A tyrosine sat on the β-sheet of the target, a DUF7668 domain-containing protein from Eubacteriales, near a strand whose backbone was open for pairing. The binder was a 63-residue minibinder. All structures and effects on binding here were predicted, not measured, and may be mistaken.

Target sequence: MGFTKPIEQYLFCNLLTKIHVFMYIKDIIRGENKMEELLFNLSFDIVKCIQEERYDDLEMQGCLKKTSKEYLKNVLDDYGGVLDIVQKEEYLKSFQYIKINNQDIFKTYLDLMIDGERSDLTIICEIETDDCGNVKIAIEDLHVL

Starting binder: MRVLEAESPLGYNYDTYIFDDGRVEVYALADGREYVYYLRVREDQSEREELRRMFRALDYALQ

Co-folded model of the target and the binder:
Amino acid sequence: MGFTKPIEQYLFCNLLTKIHVFMYIKDIIRGENKMEELLFNLSFDIVKCIQEERYDDLEMQGCLKKTSKEYLKNVLDDYGGVLDIVQKEEYLKSFQYIKINNQDIFKTYLDLMIDGERSDLTIICEIETDDCGNVKIAIEDLHVL
Amino acid sequence: MRVLEAESPLGYNYDTYIFDDGRVEVYALADGREYVYYLRVREDQSEREELRRMFRALDYALQ
């Protein structure tokens, strides 16, 4: 238990970069990828809703508070091709996320599969978590990166 | 685990950690804030291309 070692815990915190990498390796050995998995699943569900044209569901969940159905449809129409969600594992290959300012706020990046191929059209989501375990996701942008 | 320094197209200094299972963590300081970027490079992917896309996404986030 790491909380009973004040001096070691203090030194551990002051060596954040190196200690963080060590703790990350320890989590990999234990198979704890739960944050990445949660963020990916939330982001993929957004793409699935878009492909299935369930924009009413997205609006009801607050996922469109930073954008609009019309904007998203226009970007997709201008890009062309057919959005594909058949192989979830192919989406995982492009998944990236950023943790911002030691806050419980994340940005996720997921490249859309268009006509069966990974595209440079990227959906960017903002995910907020709270201490109670509540999770909120909103689409921030759909943009060529 | 490999460790390298990388510069973004915008000139930010990125400390990059690449793990044996393909996970990548990038630490960036911009305007006094720390950003930690996470990516996994798969065996059938080009590490160089995925890192380039990661840095573009991070630069986008820092604008």

That tyrosine, target Tyr109, lay against the binder's helix, while the binder's fourth strand made backbone hydrogen bonds with target Tyr97, Lys99 and Asn101. Each design was made from, and compared with, the best one so far, called the parent sequence.

## Design 1: Y37L

Y37L was predicted to be very helpful. In the binder's pairing strand, Tyr37 had rested against target Ile98 and Tyr109; leucine kept Ile98 and touched target Gln96 in place of Tyr109. A smaller aliphatic side chain probably fitted this space more easily than a rigid ring. Leu37 was carried forward.

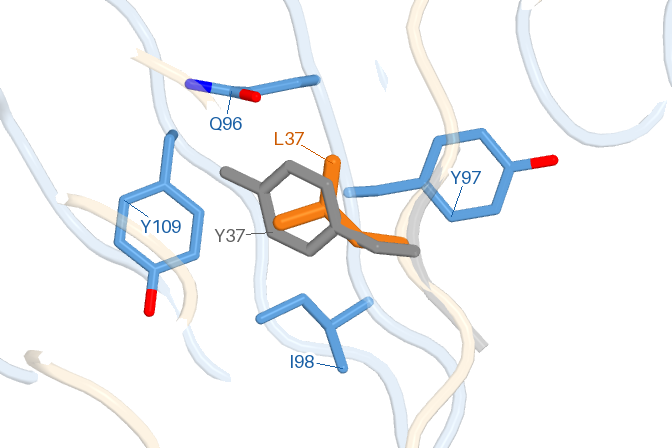
Y37L beside target Gln96, Tyr97, Ile98 and Tyr109, with the old side chain gray, the new one orange and target residues blue. Here and below, any dashes link polar atoms that lie close in one sampled model; a bond that most other predictions lack is treated as absent in the text.

## Design 2: E34Q

With E34Q, predicted affinity was essentially unchanged. Binder residue 34 kept its backbone pairing with target Asn101, and glutamine also leaned on that residue and hydrogen-bonded to it. The backbone interaction, which either residue could supply, seemed to matter more than the side chain. Glu34 stayed.

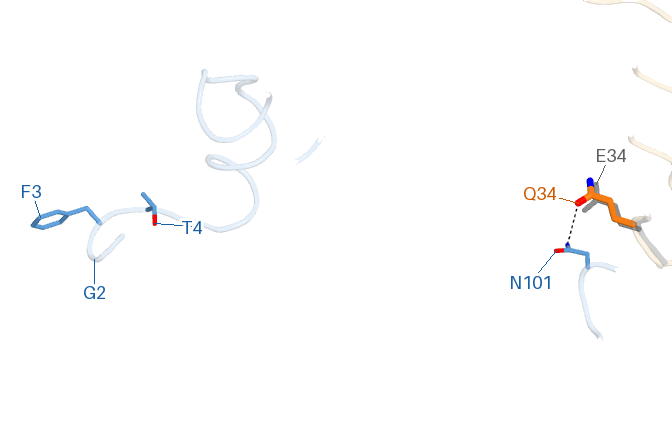
E34Q with target Gly2, Phe3, Thr4 and Asn101.

## Design 3: A57F

A57F was expected to reduce affinity sharply. Ala57, in the binder's helix, had nestled against target Tyr109 and hydrogen-bonded to it through the backbone. With phenylalanine, the binder could not be placed reliably, suggesting that the ring was too large for such a close approach. The substitution was dropped.

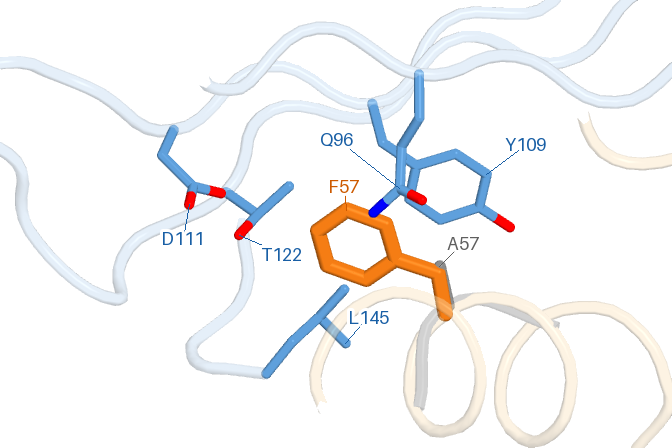
A57F overlaid on the parent sequence's pose, near target Gln96, Tyr109, Asp111 and Leu145.

## Design 4: L37I

Predicted affinity was much lower with L37I. Binder Leu37 had touched target Gln96 and Ile98, but its isomer gave no dependable binding arrangement. Isoleucine is similarly hydrophobic but branches closer to the backbone, so shape was the likely problem. Leucine remained.

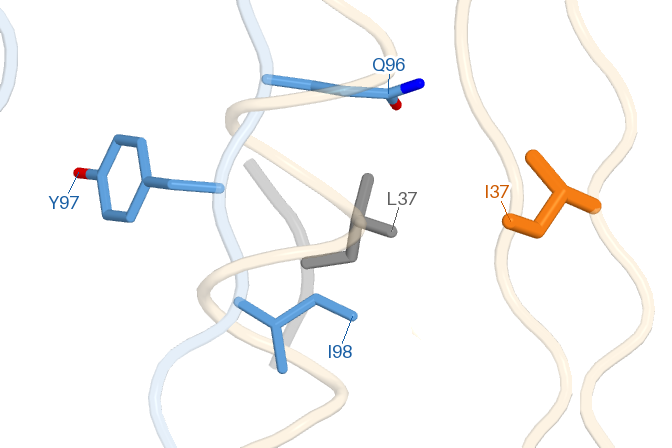
L37I overlaid on the parent sequence's pose, beside target Gln96, Tyr97 and Ile98.

## Design 5: R23Q

R23Q was predicted to be very harmful. Arg23, on the binder's third strand, had no lasting contact with the target. Glutamine grazed target Asn33, and binder Arg42 picked up a contact with target Lys93. These small changes did not explain the loss, and Arg23 was kept.

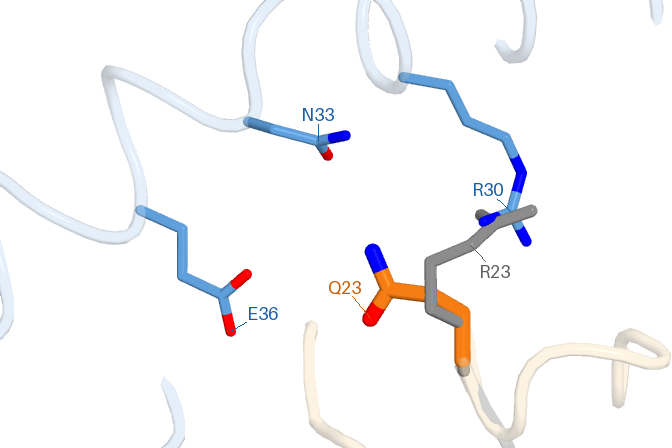
R23Q near target Arg30, Asn33 and Glu36, with the old binder overlaid on the new pose.

## Design 6: G32S/E50M

The pair G32S/E50M was predicted to be harmless, though no improvement. Binder loop position 32 made no stable target contact either way, while methionine in the helix gave up Glu50's salt bridge to target Arg118. Binder Asp44 and Gln45 lost their polar links to target Lys93, and binder Arg42 settled against target Lys93 and Arg118 despite their like charges. Gains may have offset losses; neither substitution was kept.

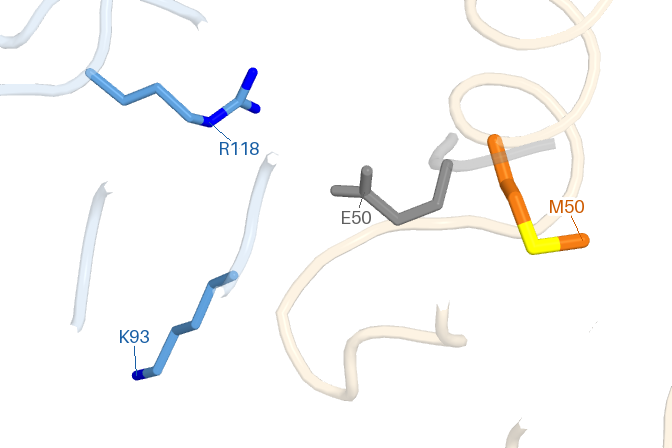
E50M with target Lys93 and Arg118.

## Design 7: D44N

D44N was expected to enhance affinity. Asp44, in the binder loop before the helix, had formed a salt bridge with target Lys93, which the neutral asparagine only brushed. Exposed salt bridges often contribute little because water competes for both charges, but the contacts did not account for a gain. Asn44 joined the parent sequence.

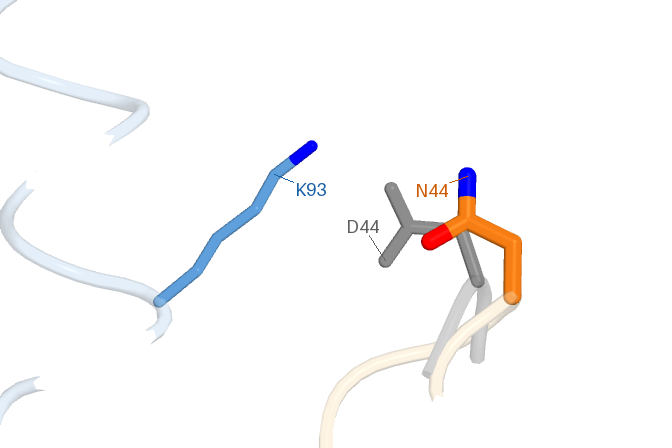
D44N beside target Lys93.

## Design 8: Y60V

Y60V was expected to hurt badly. From the binder's helix, Tyr60 had spread across target Ile124, Asp141, His143 and Leu145 and hydrogen-bonded to Asp141. The valine design had no trustworthy placement on the target. A short side chain with no hydroxyl presumably could not serve this patch, and valine also suits helices poorly. Tyr60 stayed.

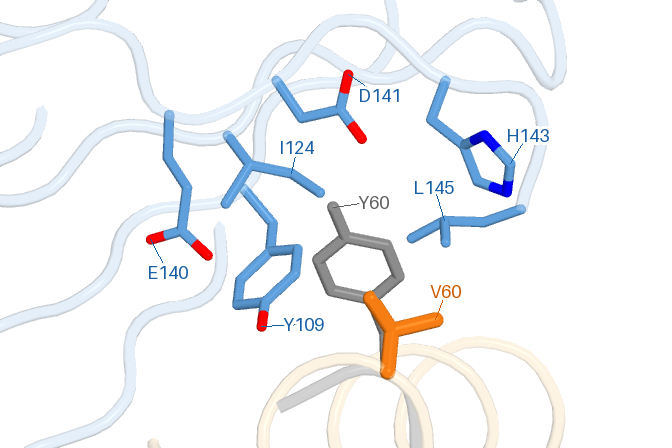
Y60V overlaid on the parent sequence's pose, near target Ile124, Asp141, His143 and Leu145.

## Design 9: L37F

For L37F, predicted affinity was far lower. Binder Leu37 had contacted target Gln96, Tyr97 and Ile98, whereas phenylalanine reached only Ile98, and binder Ala57 lost its backbone hydrogen bond to target Tyr109. New contacts from binder Arg40 to target Glu36 and binder Met54 to target Gln96 did not compensate. Like the original tyrosine, this ring appeared too bulky, and it was discarded.

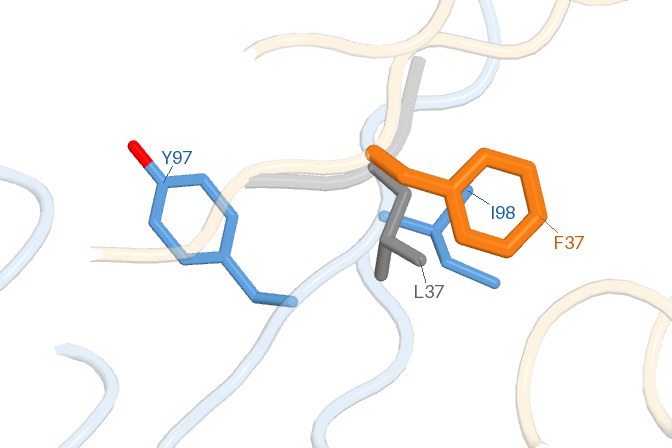
L37F beside target Tyr97 and Ile98, with the old binder overlaid on the new pose.

## Design 10: R42Y

R42Y was expected to help. In the binder's loop, Arg42 had lain against target Leu92 and Lys93; tyrosine retained only Lys93, and binder Leu37 slipped off target Tyr97. An aromatic ring can rest along a lysine's hydrocarbon stem without repelling its charge, which may explain the benefit. Tyr42 was adopted.

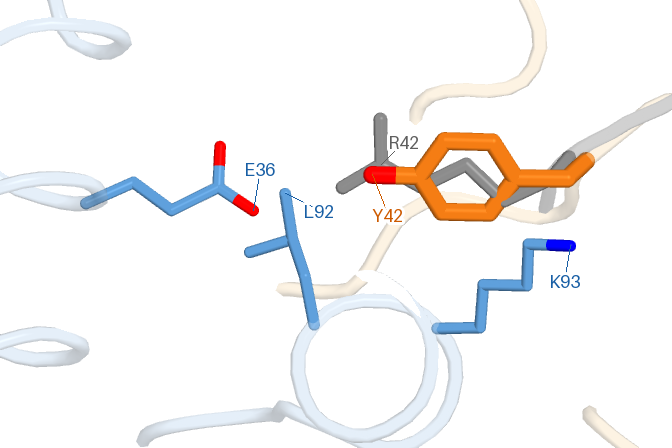
R42Y with target Glu36, Leu92 and Lys93.

## Design 11: A57S

A57S was predicted to be harmful. The binder's serine preserved alanine's contacts with target Tyr109 and added a hydrogen bond to target Gln96, but binder Leu37 lost touch with Gln96. The new bond perhaps failed to repay the lost packing and the cost of taking a hydroxyl out of water. The parent sequence was unchanged.

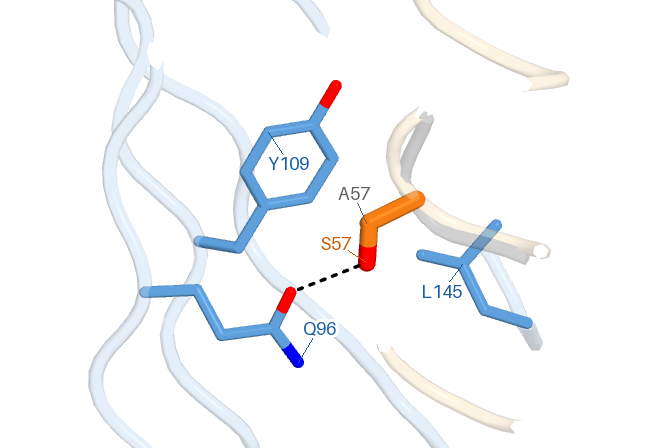
A57S with target Gln96, Tyr109 and Leu145.

## Design 12: L39G/A57S

Predicted affinity was higher with L39G/A57S. Leu39, in the binder's pairing strand, had pressed on target Gln96; glycine merely skimmed target Phe95. Binder Ser57 again bonded to Gln96 as Leu37 left it, but now binder Met54 also met Gln96, and binder Arg53 lay against target Arg118.

Only Gly39 distinguished this design from the previous one, so it was expected to help when Ser57 was present, possibly by making room for the helix to settle. Whether it would help alone was not tested. Both substitutions were carried forward.

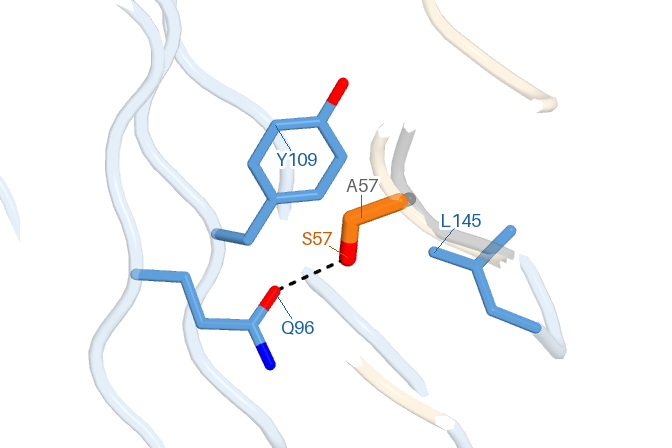
A57S in the L39G/A57S design, with target Gln96, Tyr109 and Leu145.

## Design 13: R40E/L58Y

R40E/L58Y was expected to reduce affinity greatly. Arg40, on the binder's strand, had only fleeting contact with target Lys93, and glutamate placed a negative charge near target Glu36. On the binder's helix, Tyr58 touched target Ile98 as leucine had. Charge repulsion, added bulk or both could have been responsible, and neither substitution was retained.

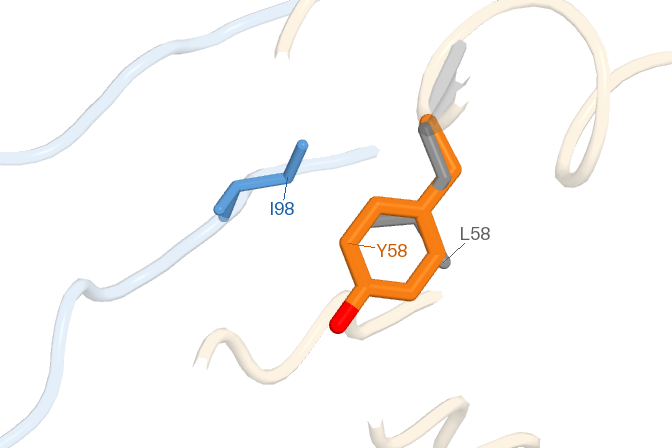
L58Y beside target Ile98.

## Design 14: S57Y/L58F

Together, S57Y/L58F were predicted to be strongly harmful. Binder Tyr57 kept the Tyr109 contacts, lay against target Gln96 and Leu145, and hydrogen-bonded to target Asp111 instead of Gln96. Binder Phe58 still met target Ile98, and binder Glu34 gained a hydrogen bond to target Asn101, but binder Tyr60 lost its packing against target Asp141.

Crowding under the helix would agree with A57F, although the two rings' effects could not be separated. The pair was dropped.

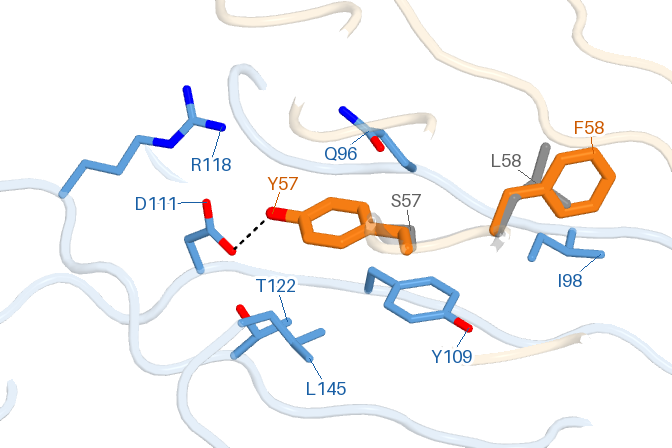
S57Y/L58F among target Gln96, Ile98, Tyr109, Asp111 and Leu145.

## Design 15: M54A

M54A was expected neither to help nor to hurt. Shortening this binder helix residue removed most of its contact with target Gln96. However, binder Leu37 returned to Gln96, and binder Arg53 traded its packing against target Arg118 for hydrogen bonds to Gln96 and the backbone of target Ser94. Neighbors apparently filled in, and Met54 stayed.

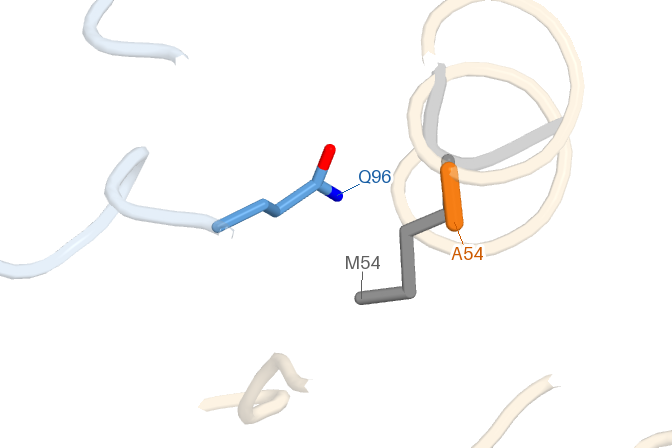
M54A beside target Gln96.

## Design 16: R33L/Y60R

R33L/Y60R left predicted affinity about level. On the binder's strand, Leu33 touched target Ile100 as arginine had. Binder Arg60 kept target Ile124, lost Leu145 and formed salt bridges with target Glu140 and Asp141, while binder Arg53 again shifted toward target Ser94 and Gln96. Arginine's length and charge plausibly stood in for tyrosine's ring and hydroxyl, though neither substitution was tried alone. The parent sequence was retained.

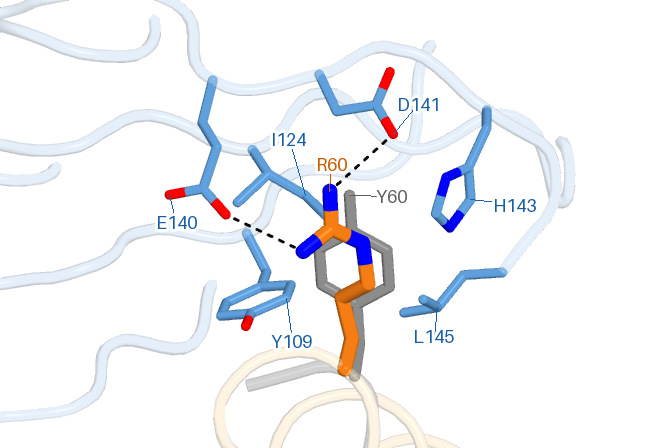
Y60R near target Ile124, Glu140, Asp141, His143 and Leu145.

## The final design

The best overall was design 12, which carried Y37L/L39G/R42Y/D44N/A57S. Its predicted affinity was much higher than that of the starting binder, and its interface was modelled with confidence.

Final binder: MRVLEAESPLGYNYDTYIFDDGRVEVYALADGREYVLYGRVYENQSEREELRRMFRSLDYALQ

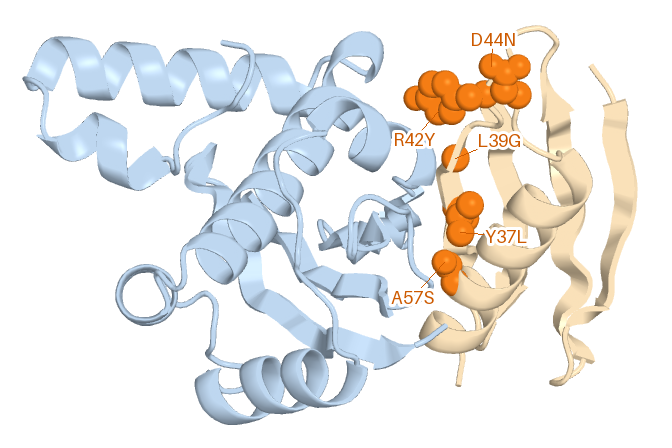
The whole final complex, with the target pale blue, the binder pale orange and side chains that differ from the start as orange spheres.

## What the target wanted

The predictions favored a binder strand paired through positions 34, 36 and 38 with target Asn101, Lys99 and Tyr97, while binder Tyr35, Leu37 and Leu58 covered target Ile98. Leucine was clearly preferred at 37. Along the helix, they favored a small residue at 57 against target Tyr109, either alanine or serine accompanied by Gly39. Position 60 suited a long side chain with a polar tip that reached target Ile124 and Asp141: tyrosine, or possibly arginine. Near target Lys93, the uncharged binder residues Tyr42 and Asn44 were preferred, and positions 34 and 54 tolerated the substitutions tried.

The predictions argued against isoleucine or aromatic rings at binder position 37, large rings at 57, Ser57 while Leu39 remained, valine at 60 and, for unclear reasons, glutamine at 23. Glutamate at 40 and aromatic residues at 58 were also suspect, though each appeared only alongside another substitution.